# Shaping a minibinder against a Polynucleobacter STAS domain-containing protein

The target, a STAS domain-containing protein from Polynucleobacter (possibly a single domain of it): MPYTLPSTLTQQNALAVEADGLRDLAKLERVDCAALSDFDSSALAVLIAWQKKLRQVQRELILVSPPPKLCVLAQVYGVAELLGTPAA

The starting design, a 70-residue minibinder: NDEDEEIIKLFKALIDYVRYLLKNEELSEEERKALRDLLNFMLFILEKGDVEVARKVIRNAFEYAREFAQ

Computed backbone of the complex, before any changes:
């Protein structure tokens, strides 16, 4: 059962989304990004926090359909490998 | 450990440099927005105390500077 990201993930809701995902780590092994369209670096911060938590329990964050702009942002900030975003 | 403390010190220095650029450089609106977004990200990483990510950010910044020097 995947975790579905909202269409907006910015500083205003990042802490709430982070906390919501941590309620069920199993869902974070498949994070559906298809709806995500309005975001800033707070989206990366949330994904990093989730990945760190998952790795503490020997699991891995997996992103499905990450927007190209998010992937570019991850590359620019040096966290693409950590998050597993595709090169594009 | 001592290496982690050095990384955090360097990361804080990089944060201060970004703040300096935002205050003292003539930046386009796009450049200013990008630097503010970077600053917010770096402050979040510092708050979490995430040395691994801080090291990645520092290394990435160094690679950028090398490319401009050529």
């Amino acid at each position: 059962m995947p975790y579905t990201l909202p269409s907006t993930l910015t500083q205003q809701n990042a802490l709430a989304v982070e906390a919501d995902g941590l309620r069920d780590l199993a869902k974070l092994e498949r994070v559906d990004c298809a709806a995500l369209s309005d975001f800033d670096s707070s989206a990366l911060a949330v994904l990093i926090a989730w990945q760190k938590k998952l790795r503490q329990v020997q699991r891995e964050l997996i992103l499905v359909s990450p927007p190209p702009k998010l992937c570019v942002l991850a590359q620019v900030y040096g966290v693409a490998e950590l998050l597993g975003t595709p090169a594009a | 450990n001592d290496e982690d403390e050095e990384i955090i010190k360097l990361f804080k220095a990089l944060i201060d440099y970004v703040r300096y650029l935002l205050k003292n450089e003539e930046l386009s609106e796009e450049e200013r927005k990008a630097l503010r977004d970077l600053l917010n990200f770096m402050l979040f990483i510092l708050e979490k105390g995430d040395v691994e990510v801080a090291r990645k950010v520092i290394r990435n910044a160094f690679e950028y500077a090398r490319e401009f020097a050529q």

The site is mostly helical, with a hydrophobic patch around target A45, I48 and Y77 and polar groups at Q11, E18, D40, S41 and K52. The binder meets it mainly with helix 2, through D37, L38, N40, F41, F44 and K48. Binder D50 in the following loop, and E52 and N60 in helix 3, extend the interface.

All structures and binding changes here are a computational model's predictions, not observations. Each mutant is made from, and compared with, the running best, which is initially the starting design. Swaps always name binder residues.

## Helix 2, the hydrophobic patch and its polar rim

Q: What happens to binding in the F41M mutant?

A: It is predicted to fall sharply. Binder F41, in helix 2, rests against target S41, I48 and Y77. With methionine there, no reliable bound structure emerges. A flexible chain may be a poor substitute for a broad, rigid ring.

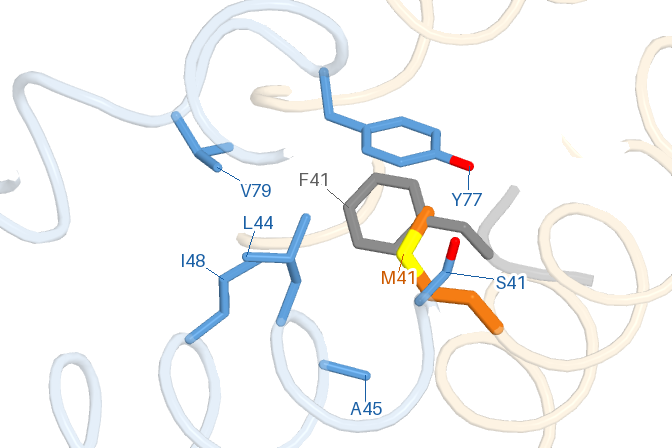
F41M beside target S41, I48 and Y77, with the old side chain gray, the new one orange and target residues blue. Only one of the repeated predictions is pictured each time, with dashes for its possible hydrogen bonds; the discussion ignores those that don't recur across predictions.

Q: Tighter or looser binding after F41L?

A: Much looser, the model predicts. Leucine keeps the position hydrophobic, yet the mutant cannot be placed on the target with confidence. It may be too small to span target S41, I48 and Y77 as phenylalanine does.

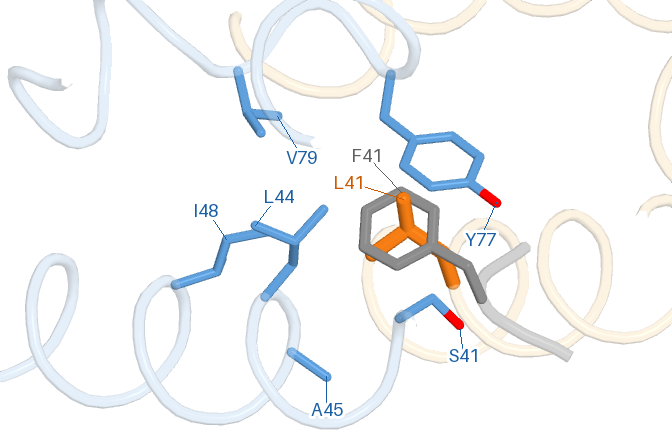
F41L with target S41, L44, I48 and Y77.

Q: Is the K48E mutant a better binder than the running best?

A: No, it is predicted to be far poorer. Binder K48, late in helix 2, forms a salt bridge with target E18. The mutant has no dependable pose, plausibly because glutamate sets one negative charge against another.

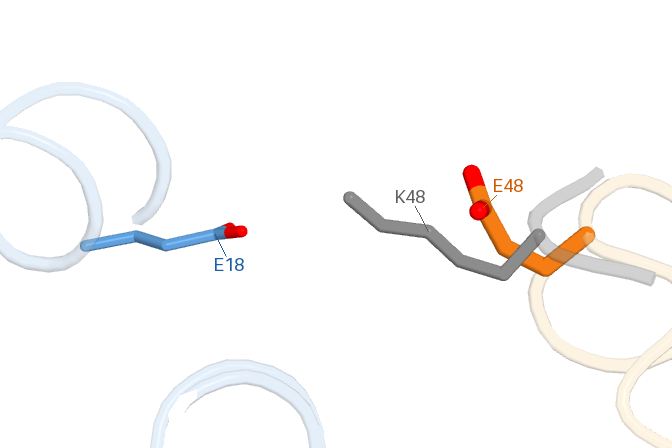
K48E with target E18.

Q: Suppose F41N is present. Does the binder become poorer or better?

A: Far poorer, by prediction, and its placement is uncertain. Small, polar asparagine probably cannot replace the ring's packing against target I48 and Y77, and burying an amide without hydrogen-bond partners is costly.

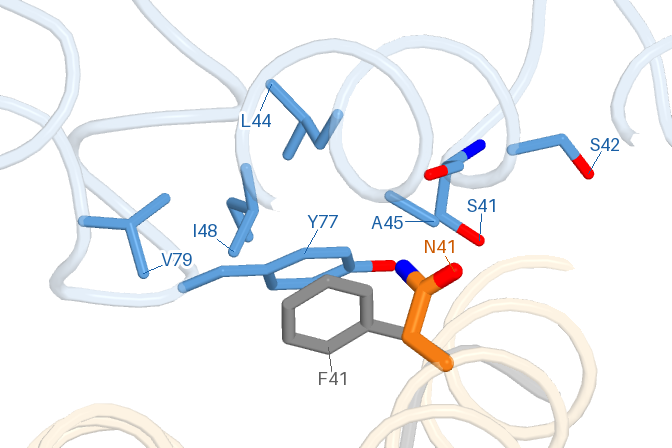
F41N, overlaid on the earlier design's pose, with target S41, I48 and Y77.

Q: Can I order N40E/K48N and expect to keep binding?

A: No, computed binding drops steeply, with no trustworthy pose. In helix 2 of the running best, N40 touches target Q11 and K48 pairs with target E18. The swaps remove that positive charge and add an acid near target D40. Either could hurt, and this mutant cannot separate them.

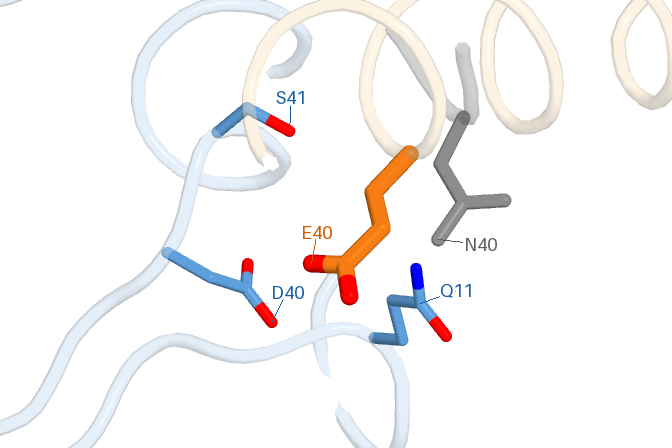
The N40E swap with target Q11, D40 and S41.

Q: What happens to binding with L38F?

A: Predicted binding rises greatly, and this mutant becomes the running best. Like leucine, the new phenylalanine in helix 2 lies against target Y77 and hydrogen-bonds to it through the backbone. Binder D37 loses its own hydrogen bond to Y77. The contacts alone do not explain the gain, though a larger aromatic face may fit the tyrosine better.

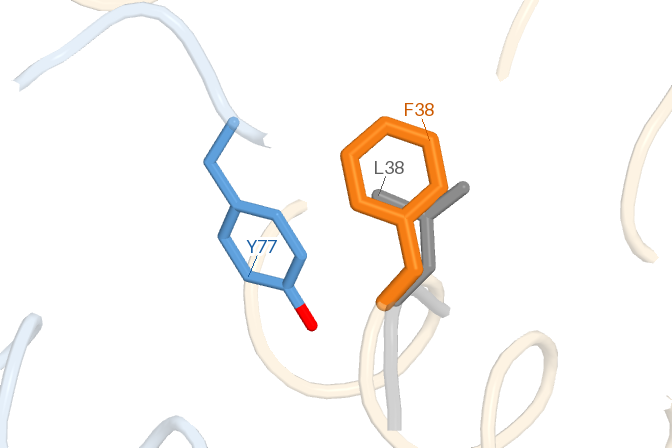
L38F with target Y77.

## Helix 3 opposite target K52

Q: Tighter or looser after E52Y?

A: Much looser, in the model. Binder E52, early in helix 3, forms a salt bridge with target K52. Tyrosine gives this up and leans on target L82 instead, a hydrophobic contact that apparently does not compensate.

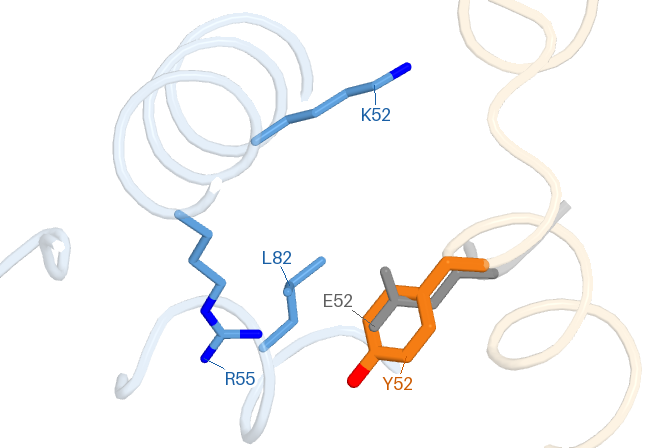
E52Y with target K52, R55 and L82.

Q: Does E52R make a better binder than the running best?

A: No, a far poorer one is predicted. Arginine loses the bridge to target K52 and sits near the like charge of target R55. Binder D50 loses its bridge to K52 as well. This positive patch seems to suit an acid better than either replacement.

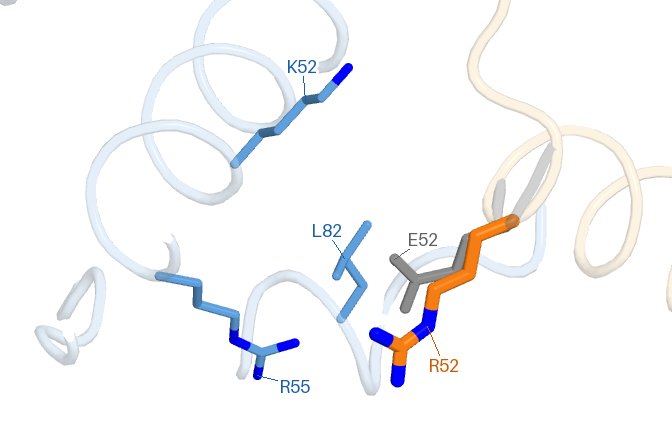
E52R with target K52, R55 and L82.

## Along helix 2 and into the loop

Q: Suppose D37Q is present. How does the binder fare?

A: Its predicted binding weakens. Binder D37, in helix 2, hydrogen-bonds to both the side chain and backbone of target S41, despite lying near acidic target D40. Glutamine removes that repulsion and touches D40, but only its backbone makes hydrogen bonds, to target S41 and Y77. Binder F41 also loses contact with S41. The aspartate's bonds appear to outweigh its awkward charge.

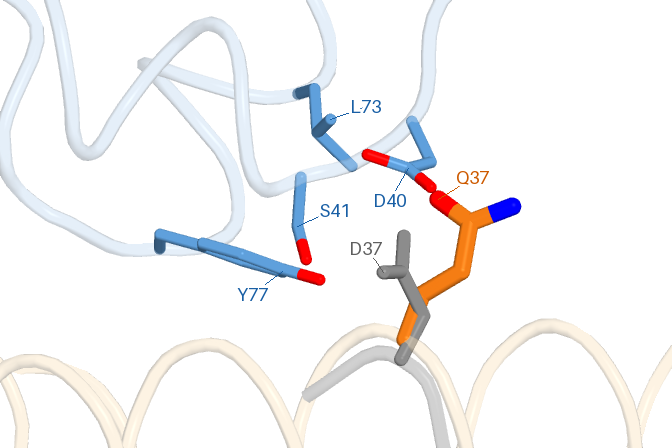
D37Q with target D40, S41 and Y77.

Q: Can I order D37F and expect to keep binding?

A: No, a large drop is predicted. Phenylalanine rests on target D40 and S41 and keeps the backbone hydrogen bond to S41, but its ring cannot make the aspartate's side-chain bonds. As with glutamine, their loss is a likely cause.

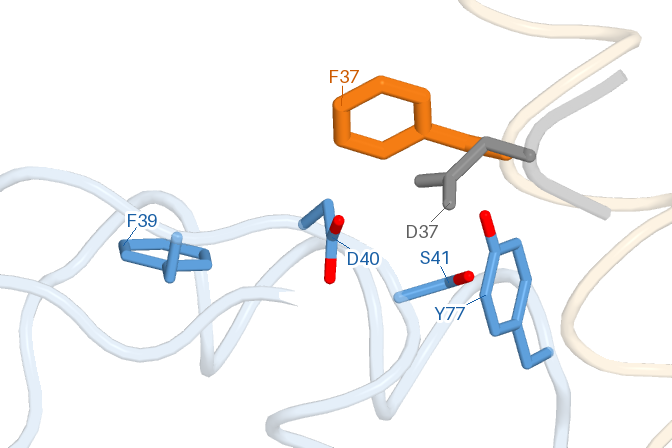
D37F with target F39, D40, S41 and Y77.

Q: What happens to binding in the K48H mutant?

A: It is expected to go down sharply. The salt bridge to target E18 becomes a hydrogen bond, and binder E52 loses its bridge to target K52. Histidine is shorter than lysine and mostly neutral, which suggests that this position needs a full positive charge with enough reach.

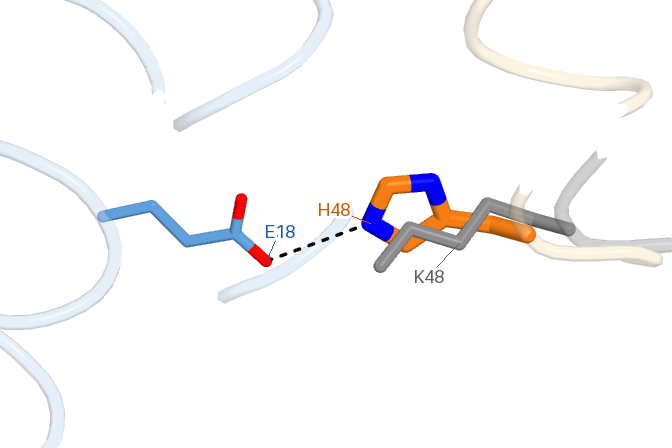
K48H with target E18.

Q: Tighter or looser after F41Y/K56Q?

A: Far looser by prediction, with no convincing pose. Binder F41 contacts target S41, L44, I48 and Y77, while binder K56, in helix 3, only grazes target G78 and L82. An added hydroxyl may fit the hydrophobic patch badly, but neither swap is tested alone.

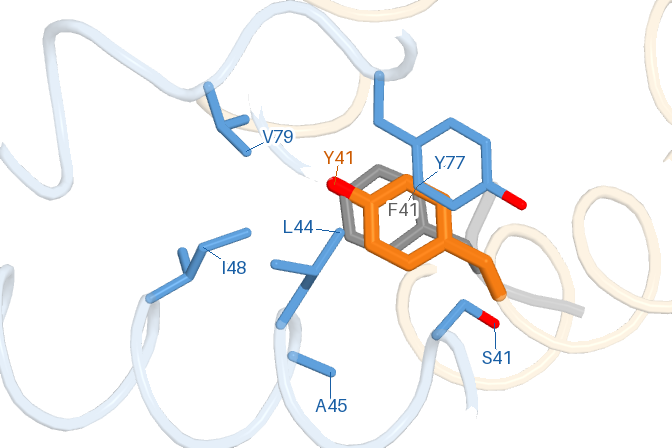
The F41Y swap with target S41, L44, I48 and Y77.

Q: Is the D50E mutant a better binder than the running best?

A: No, it is modelled as poorer. The longer loop residue keeps its salt bridge to target K52 and also packs against it, but binder E52 loses its own bridge. The two acids may be competing for that lysine.

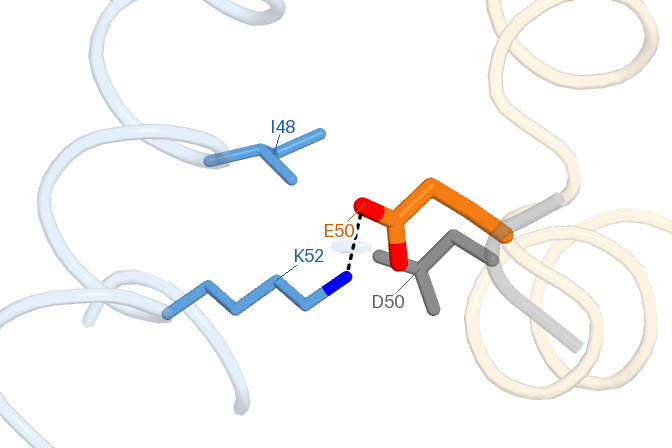
D50E with target I48 and K52.

Q: Suppose F41P is present. Does the binder become poorer or better?

A: Much poorer in the prediction, with no reliable placement. Proline removes the ring that covers target S41, L44, I48 and Y77. Lacking a backbone NH, it may also distort helix 2.

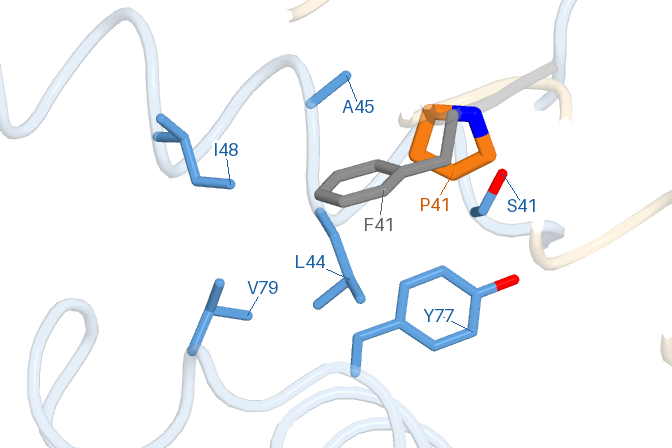
F41P, overlaid on the earlier design's pose, with target S41, L44, I48 and Y77.

## The packing faces of helices 2 and 3

Q: Can I order E6R/V53A and expect to keep binding?

A: Yes, binding is predicted to improve, and both swaps join L38F in the running best. Binder position 6, in helix 1, has no lasting target contact before or after. In helix 3, V53 presses on target I48, whereas alanine only brushes I48 and L82.

Binder I45 now reaches target I48, and binder N40 gains a hydrogen bond to target Q11, while binder D50 and E52 both lose their bridges to target K52. The smaller side chain may let helix 2 settle differently, but E6R also shifts the overall charge, so the credit cannot go to either alone.

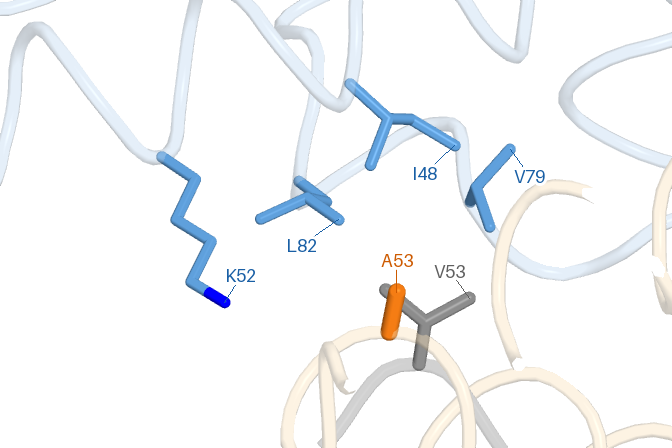
The V53A swap with target I48, K52, V79 and L82.

Q: What happens to binding with F38M/V57W?

A: Computed binding falls steeply, and the pose becomes uncertain. Binder F38 lies against target Y77, while binder V57, in helix 3, makes only glancing contact with target Y77 and V79. Losing the ring at 38, crowding by tryptophan, or both could be responsible.

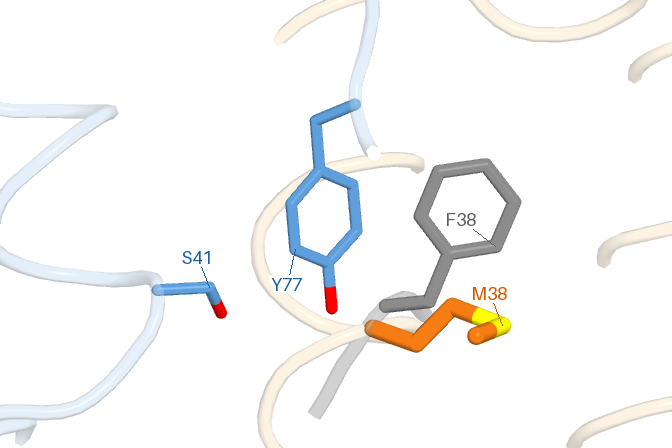
The F38M swap with target S41 and Y77.

Q: Tighter or looser after K56S?

A: Looser, the model predicts. In the running best, K56 of helix 3 now lies against target L82, whereas serine only skims target G78 and V79. The lysine's long hydrocarbon stem probably supplies packing that serine is too short to match.

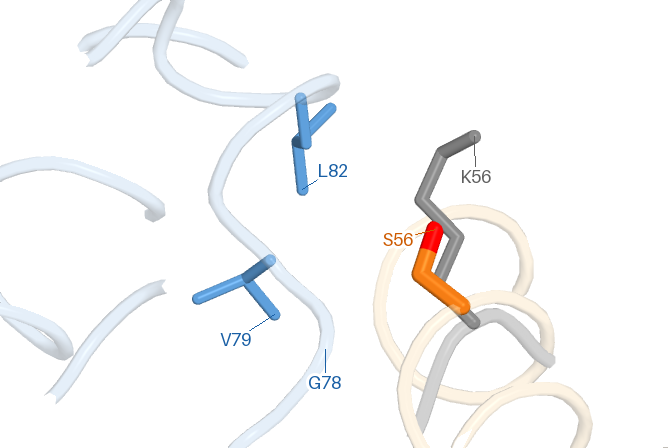
K56S with target G78, V79 and L82.

Q: Does F41L/K48L make a better binder than the running best?

A: No, it is predicted to be far poorer and has no dependable pose. The swaps remove a ring that now contacts target S41, L44, A45, I48 and Y77, along with the charge that pairs with target E18. F41L alone is very damaging in the starting design, so it may suffice here. The share due to K48L is unknown.

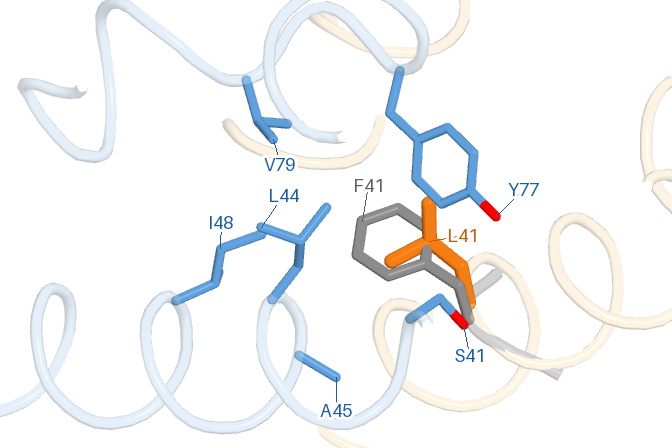
The F41L swap, overlaid on the earlier design's pose, with target L44, A45, I48 and Y77.

Q: Suppose F44T is present. How does the binder fare?

A: It is predicted to bind about as well as before, and the swap is not kept. Binder F44, in helix 2, touches target L15 and A45, while threonine reaches only A45. Binder K48 gains contact with target A49, and binder N40 loses its hydrogen bond to target Q11. These changes may offset each other, or the ring may contribute little.

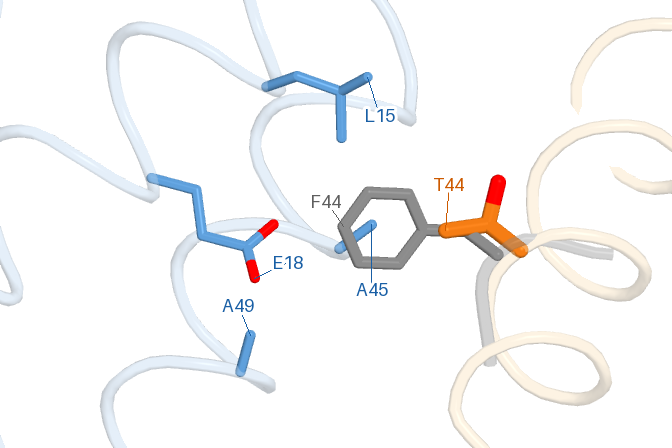
F44T with target L15, E18, A45 and A49.

## The whole interface

The best design carries E6R/L38F/V53A. It is predicted to bind far better than the starting design, and its interface is modelled with confidence.

Its sequence: NDEDERIIKLFKALIDYVRYLLKNEELSEEERKALRDFLNFMLFILEKGDVEAARKVIRNAFEYAREFAQ

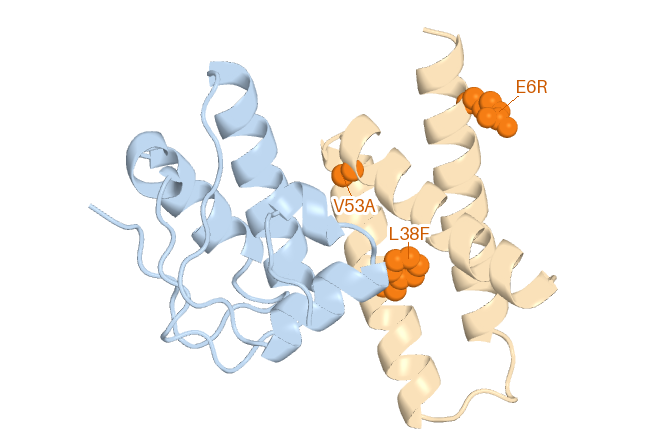
The final complex, with the target pale blue, the binder pale orange and the E6R/L38F/V53A side chains as orange spheres.

The predictions favor an aromatic core on helix 2, with binder F41 across the hydrophobic patch and F38 against target Y77. Around it, they favor D37 for hydrogen bonds to target S41, a positive K48 for target E18, and a long side chain such as K56 for target L82. The binder's N40 and N60 also hydrogen-bond to target Q11 and the backbone of V76, respectively, though neither is tested alone.

Near target K52, the model prefers binder D50 and E52 to the replacements tried, yet their salt bridges are not indispensable, since the favored R6 and A53 combination does without them. Binder position 44 is more forgiving and accepts threonine.

Above all, the predictions argue against replacing binder F41, even with another hydrophobic residue, against neutralizing or reversing K48, against putting arginine or tyrosine at binder position 52, and against trading D37's hydrogen bonds for bulk.